# Shaping an antibody against a HicA family toxin

The target is a HicA family toxin from a type II toxin-antitoxin system of Candidatus Berkelbacteria, possibly a single domain of the protein. Its site spans a positively charged helix, neighbouring strands and adjoining loops.

Target sequence: MPFLPIVTARQLVKLIKAVGFIEVRQKGSHLTLYRENDNSSITIPLHSKTVGVGLTHTIIKQAGLTPKEAKELLRK

Starting antibody Fv: VH: EVQLVESGPSLVKPSQTLSLTCSVTGDSISSGKLNWIRKFPGNKLEFMGYIVNDEWINYKPSLKSRISITRDTSKNQYFLQLNSVTAEDTATYYCARENRLGRFGPGRIDYWGQGTSVTVSS VL: DIQMTQTTSSLSASLGDGITISCRASQDIDGDLNWYQQKPDGTVKLLIYYADKLASGVPSRFSGSGSGTDYSLTISNLEQEDIATYFCQQEEGVQYTFGGGTKLEIK

Computed backbone of the complex, before any changes:
């Protein structure tokens, strides 16, 4: 099972920004971030304070992070 | 040593279109994020919009109906177009760029042009 | 829009003094707060990002602090080159806004 704590949407945004994503679009409660290096984009829902564990793991995988790397970056 | 220089007319008549160029030296604009920011008389700053690439362009909502931000990577230039100007658009216009270095690290606005003064008057 | 308020529009201080400039956001911006210096000749430089991180090449006598809605820029050991206007700026999301600026004069 996941090794990650429950995270806020803000924490998740800051996490994937740490690996090169930048905010590029916000439509309603959805924020899209983009990384030029590999032309990847990720959309994070902002409508609740926390992001579900399943979606968190999906986003971390999309960012090219292992759960261990993500946990380390969340510690700052 | 990245440098940005704004250029364009210093005087524009009301109802016309203001067209400005931001010329970049010292790095390619094929990557990075370019912001247009203006400073009004009285020293208030206003974010106008930014461009990341031809697909990802964002405008301040109050300007959205009359602003266009574009780039030409072959010329290493960014462009600002502001339609239907009034005296309220009199300002100093800046281009300001975020650079990203490598996969890990924050993008931050740390390169500003010198600014170009534009007066909108008959 | 997130409103950024710098209630002090100008400050006067002596060389060698310390000063603090305040900035308040209309909502929690979670530390997505930058500080800029604009010199009298119009040139602009980033000083602080993420509320408290010193930008490259900026002297350590500059520091930032704050969280939530309340943020501060502190300048110690004021030097003649610190004559400038200082702006805070939020970048929560994709719509940036600036404070009204605080002009620093050295007597």

All structures here are predicted, and each outcome comes from a computed assessment of the interface, not a measurement. Numbering is sequential along each chain; H: and L: mark the binder's heavy and light chains, and unprefixed residues belong to the target.

At the start, acidic light-chain residues pair with Arg10 and Lys14, CDR-H2 lies against the strands, and CDR-H3 reaches Ala18, Val19 and Gly20.

## Trial 1

Q: H:Trp56 in CDR-H2 rests against Val24, Arg25, Thr32 and Tyr34. Suppose someone swaps in H:W56I. Is that a predicted upgrade for binding?

A: No, a downgrade, so tryptophan stays. The variant has no reliable pose. Isoleucine probably cannot cover these strands as a broad, flat ring does.

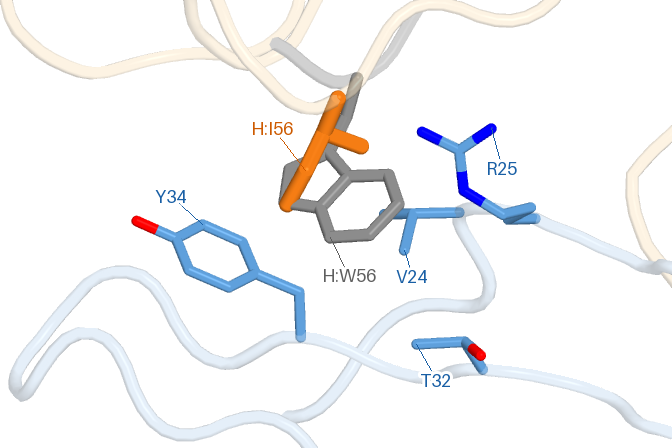
H:W56I beside Val24, Arg25, Thr32 and Tyr34, with the old side chain gray, the new one orange and target residues blue. Each close-up shows one of several predicted models, with close polar atoms joined by dashes; the discussion ignores those that don't recur across predictions.

## Trial 2

Q: H:Asn58 in CDR-H2 only grazes Val24. Is the binder predicted to be worse after H:N58Y than the best design so far?

A: Yes, it is expected to bind worse, and asparagine remains. Its placement becomes uncertain, perhaps because the larger ring fits poorly here.

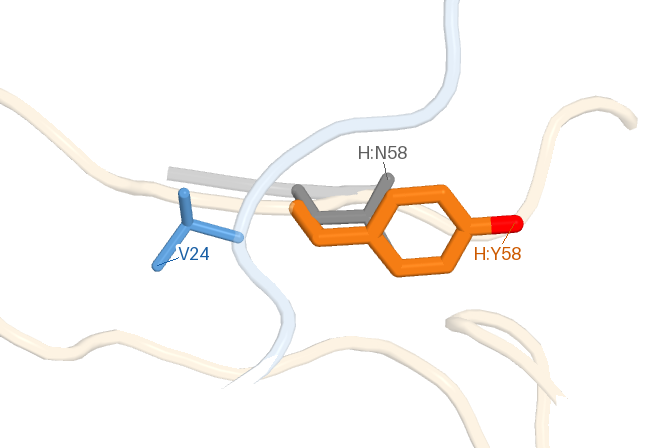
H:N58Y beside Val24.

## Trial 3

Q: H:Ser31 brushes Glu36, H:Tyr50 hydrogen-bonds to the Glu23 backbone, and L:Asp28 holds Arg10 by a salt bridge and a backbone hydrogen bond. Which direction does predicted affinity move with H:S31D, H:Y50V and L:D28G together?

A: Sharply downward, and all three are dropped. No dependable pose emerges. Added negative charge near Glu36, the missing tyrosine or the lost acid could each contribute.

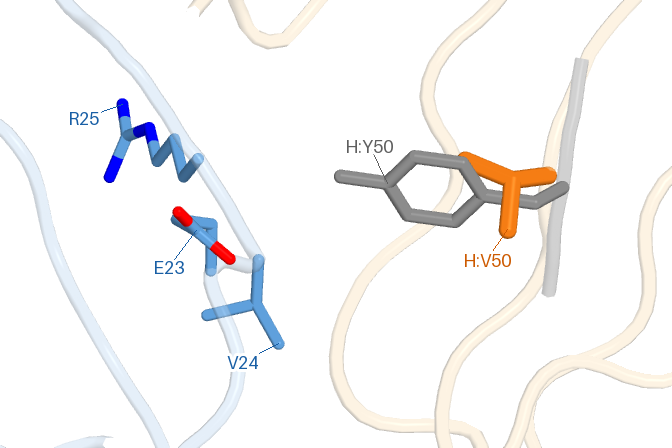
H:Y50V, laid onto the earlier pose, with Glu23, Val24 and Arg25.

## Trial 4

Q: H:Trp56 covers the strands, H:Phe104 leans on Val19, and L:Asp32 just reaches Lys14. If we swap in H:W56Y, H:F104Y and L:D32E, does the modelled binder hold on any differently?

A: Yes, it is predicted to hold on better, and all three carry forward. H:Tyr56 keeps Val24 and Tyr34, and H:Tyr104 keeps Val19. The longer L:Glu32 forms a salt bridge with Lys17, though near the like-charged Glu23. The H:Tyr50 hydrogen bond moves to the Val24 backbone, and L:Val94 adds Gln26. The salt bridge may help, but no change is tested alone.

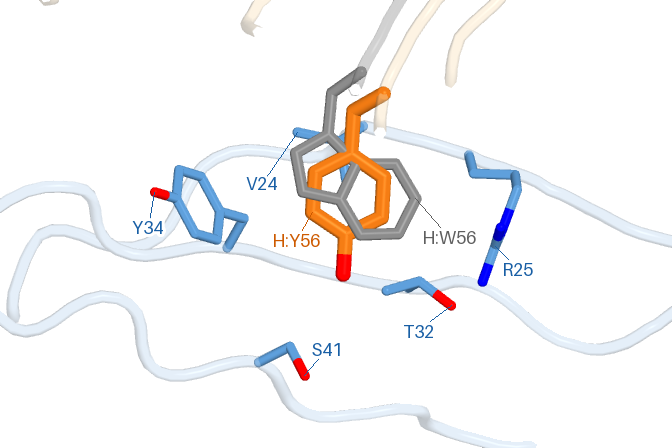
H:W56Y with Val24, Arg25, Thr32, Tyr34 and Ser41.

## Trial 5

Q: H:Val52 in CDR-H2 nestles against Ile22, Val24 and Tyr34. Can I order H:V52N without worrying about losing binding?

A: No, predicted binding drops steeply, so valine stays. The complex cannot be modelled with confidence. A polar amide probably suits this hydrophobic patch poorly, shedding water without finding good hydrogen-bond partners.

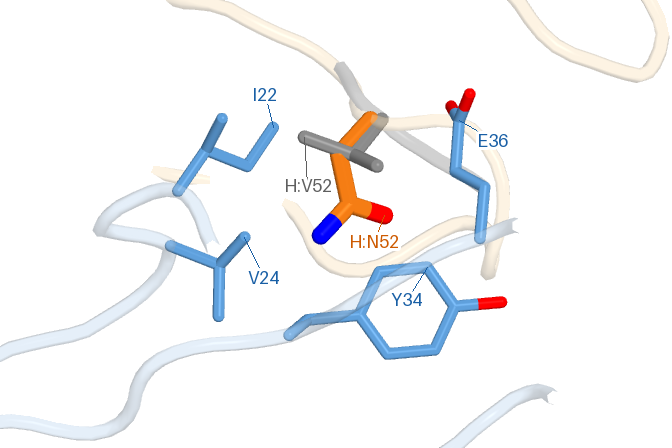
H:V52N, laid onto the earlier pose, with Ile22, Val24, Tyr34 and Glu36.

## Trial 6

Q: H:Ser31 skims Glu36, H:Tyr50 touches Val24 and hydrogen-bonds to its backbone, and L:Glu32 pairs with Lys17. Does combining H:S31F, H:Y50H and L:E32D favour or disfavour binding?

A: It strongly disfavours predicted binding, and none is kept. No trustworthy pose separates the causes: phenylalanine may crowd Glu36, while histidine and aspartate may fall short of the old partners.

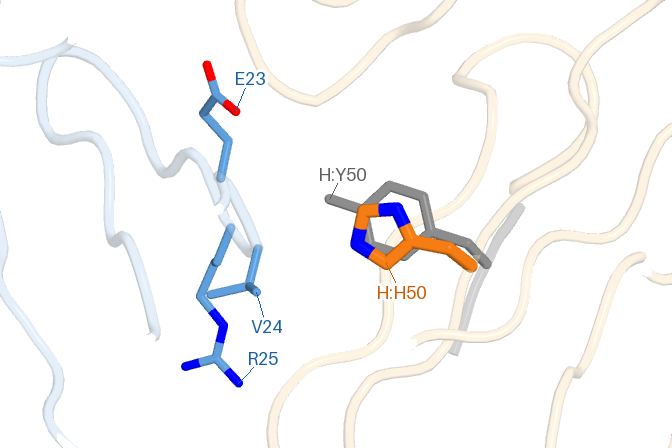
H:Y50H with Glu23, Val24 and Arg25.

## Trial 7

Q: L:Gly93 in CDR-L3 scarcely meets Glu23. Suppose someone makes L:G93S. Is that an upgrade for binding?

A: No, a large predicted downgrade, so glycine remains. The pose is uncertain, and contacts do not explain the loss. The loop may need a backbone shape that glycine adopts most easily.

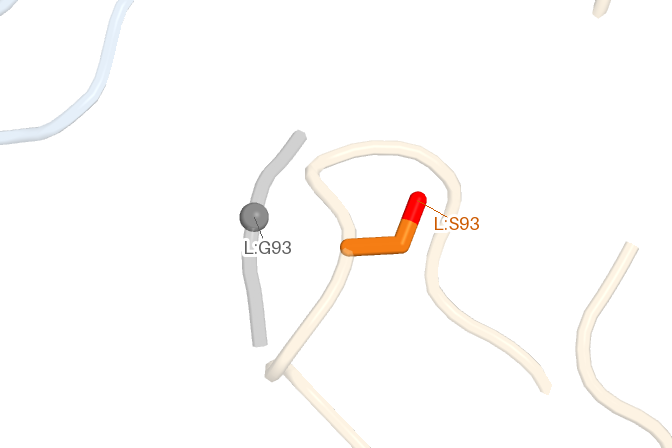
L:G93S, with no target residue close enough to draw.

## Trial 8

Q: H:Tyr56 lies on Val24 and Tyr34. Is the binder worse after H:Y56R than the best design so far?

A: Yes, it is predicted to bind far worse, and tyrosine stays. No clear pose results. Arginine may be repelled by Arg25, but isoleucine also loses here, which suggests that the aromatic ring matters.

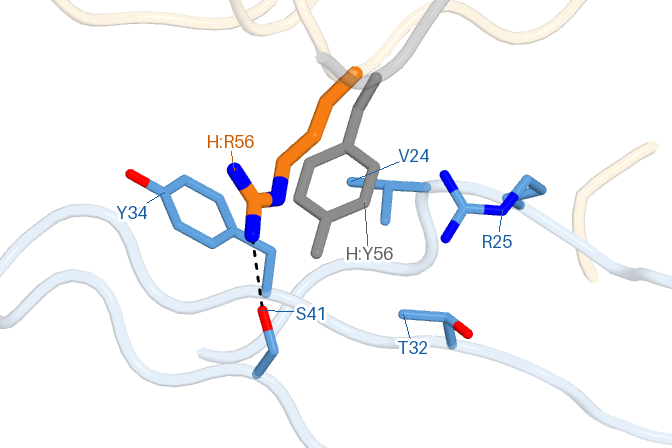
H:Y56R with Val24, Arg25, Thr32, Tyr34 and Ser41.

## Trial 9

Q: H:Gly107 in CDR-H3 has no consistent target contact. Which direction does computed affinity move with H:G107L?

A: Upward, and leucine carries forward. It settles against Ile22 as the pose shifts. H:Arg100 gains a hydrogen bond to the Gly20 backbone, while L:Asp30 loses its backbone hydrogen bond to Lys14 and L:Val94 leaves Gln26. The hydrophobic contact, the repositioning or both may explain the gain.

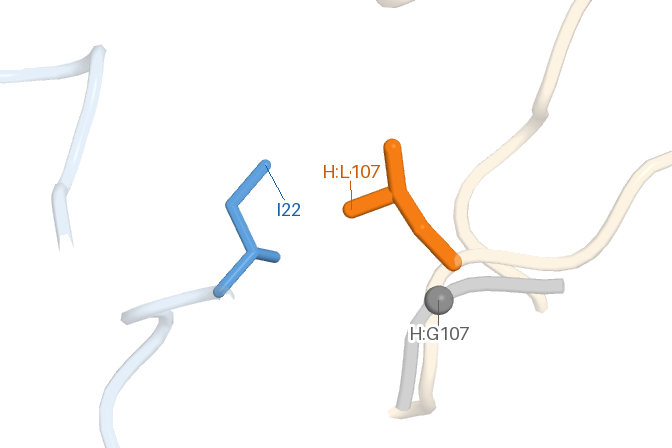
H:G107L beside Ile22.

## Trial 10

Q: H:Asn53 in CDR-H2 hydrogen-bonds to Tyr34. If we swap in H:N53S, does the binder hold on any differently?

A: Yes, its predicted hold weakens, so asparagine stays. Serine makes no lasting contact and is probably too short to reach. H:Tyr56 loses a contact with Thr32, H:Arg100 loses its Gly20 hydrogen bond, and H:Arg108 nears the like-charged Lys17, although H:Val52 gains Ile22.

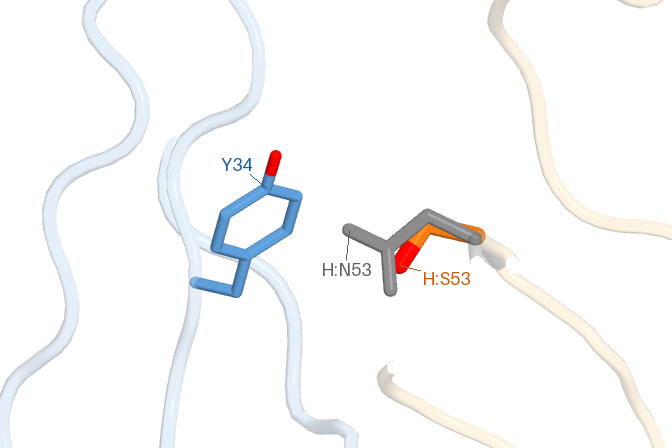
H:N53S beside Tyr34.

## Trial 11

Q: H:Arg100 in CDR-H3 rests on Gly20 and hydrogen-bonds to its backbone. Can I order H:R100Q without fear of losing binding?

A: No, binding is expected to fall sharply, and arginine remains. The variant cannot be placed reliably. Shorter, neutral glutamine may lack the reach or charge this position needs.

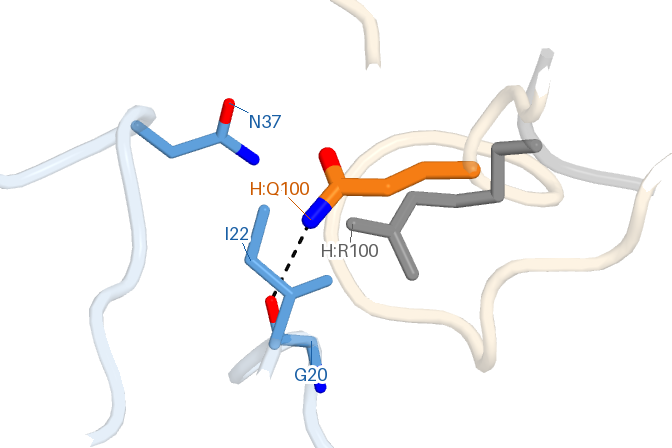
H:R100Q with Gly20, Ile22 and Asn37.

## Trial 12

Q: L:Val94 in CDR-L3 sits against Glu23, Val24 and Arg25. Does L:V94T favour or disfavour binding?

A: It disfavours predicted binding, so valine stays. Threonine keeps Glu23 and Arg25 but loses Val24; elsewhere, H:Tyr56 loses Thr32 and H:Val52 gains Ile22. Valine and threonine have similar shapes, so trading a methyl for a polar hydroxyl is the likely cost.

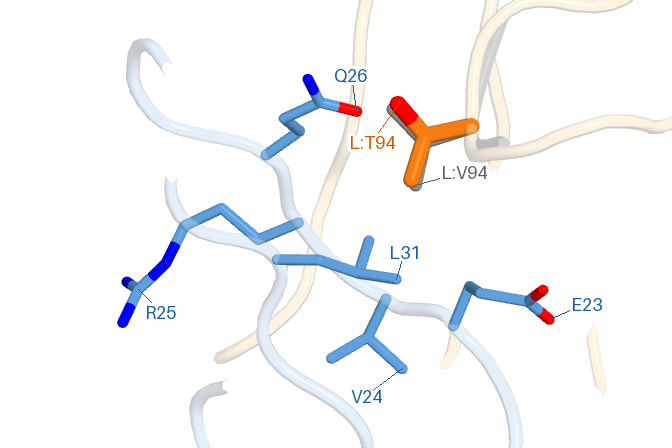
L:V94T with Glu23, Val24, Arg25, Gln26 and Leu31.

## Trial 13

Q: H:Asn58 still makes only glancing contact with Val24. Suppose someone swaps in H:N58I. Is that a predicted upgrade?

A: No, a large downgrade, and asparagine remains. As with tyrosine, no convincing pose appears. Together, the two results suggest a preference for a compact polar side chain, which the target contacts alone do not explain.

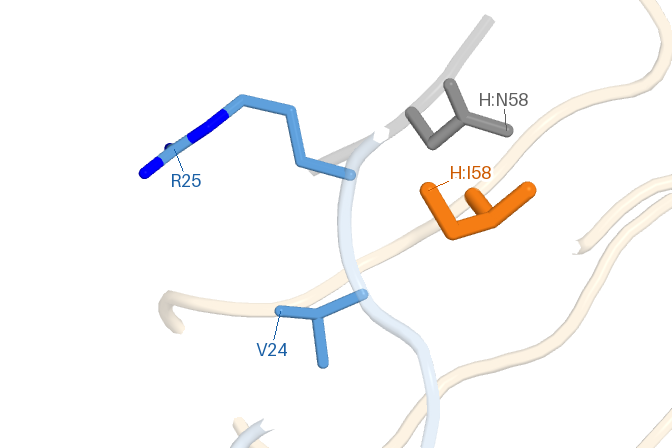
H:N58I with Val24 and Arg25.

## Trial 14

Q: H:Gly105 in CDR-H3 now has no stable target contact. Is the binder worse after H:G105F than the best design so far?

A: No, it is predicted to bind better, and the change is kept. Phenylalanine lies against Ala18 and Leu73, and the starting design's backbone hydrogen bond to Ala18 returns. H:Arg100 trades its Gly20 hydrogen bond for contact with Ile22, which H:Leu107 leaves. The ring probably anchors the loop on hydrophobic helix surface.

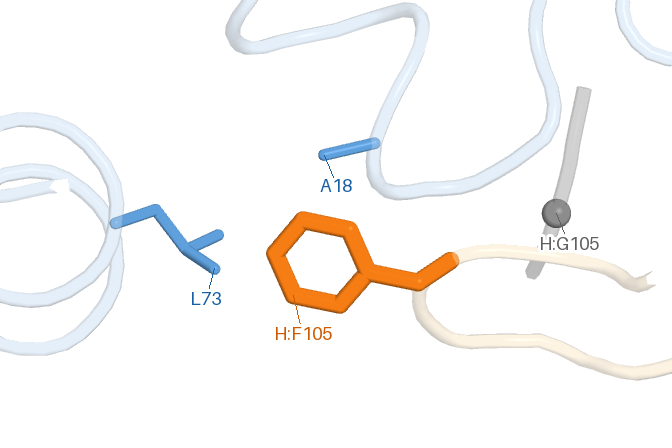
H:G105F with Ala18 and Leu73, the old binder laid onto the new pose.

## Trial 15

Q: H:Asn53 now only brushes Tyr34. Which direction does predicted affinity move with H:N53S in this setting?

A: Steeply downward, so asparagine stays. Serine again lacks a consistent contact. The H:Tyr50 hydrogen bond moves from the Val24 backbone to that of Glu23, and H:Tyr104 gains one to Glu69. These shifts do not explain so large a loss; asparagine may help shape CDR-H2.

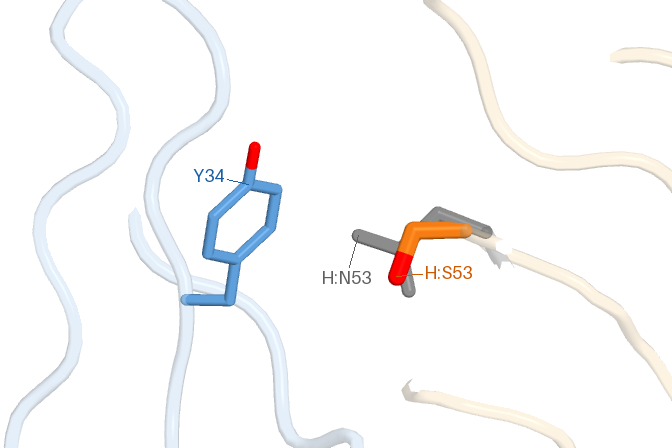
H:N53S beside Tyr34.

## The final design

The best design overall comes from trial 14 and carries H:W56Y, H:F104Y, H:G105F, H:G107L and L:D32E. It is predicted to bind far better than the start, with moderate confidence in its modelled interface.

Final sequence: VH: EVQLVESGPSLVKPSQTLSLTCSVTGDSISSGKLNWIRKFPGNKLEFMGYIVNDEYINYKPSLKSRISITRDTSKNQYFLQLNSVTAEDTATYYCARENRLGRYFPLRIDYWGQGTSVTVSS VL: DIQMTQTTSSLSASLGDGITISCRASQDIDGELNWYQQKPDGTVKLLIYYADKLASGVPSRFSGSGSGTDYSLTISNLEQEDIATYFCQQEEGVQYTFGGGTKLEIK

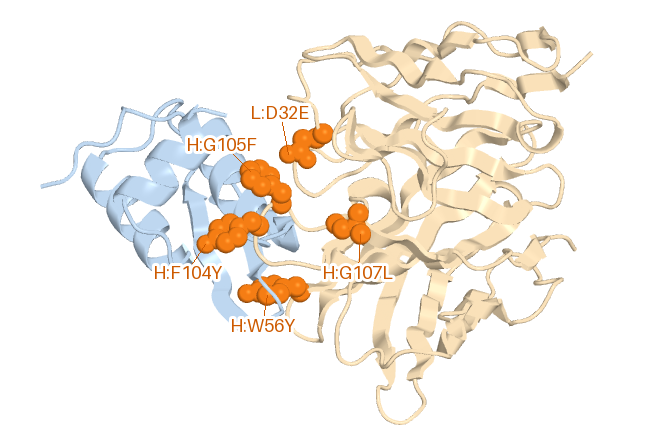
The final complex, with the target pale blue, the binder pale orange and side chains that differ from the start as orange spheres.

## What this target wants

On the strands around Val24 and Tyr34, the predictions favour an aromatic ring at H:56 and compact hydrophobic side chains at H:52 and L:94. H:Tyr50 hydrogen-bonds to the target backbone there, though it is never changed alone.

In CDR-H3, they favour arginine at H:100, phenylalanine at H:105 against Ala18 and Leu73, and leucine at H:107, although its Ile22 contact does not persist. An aromatic ring at H:104 covers Val19.

The basic helix is met by acids: L:Asp28, L:Asp30 and L:Glu92 pair with Arg10, L:Asp30 also with Lys14, and L:Glu32 with Lys17. Their individual contributions remain untested.

The predictions argue against making the two valines polar, removing the ring at H:56, or assuming that residues with little contact, such as H:Asn53, H:Asn58 and L:Gly93, are free to change.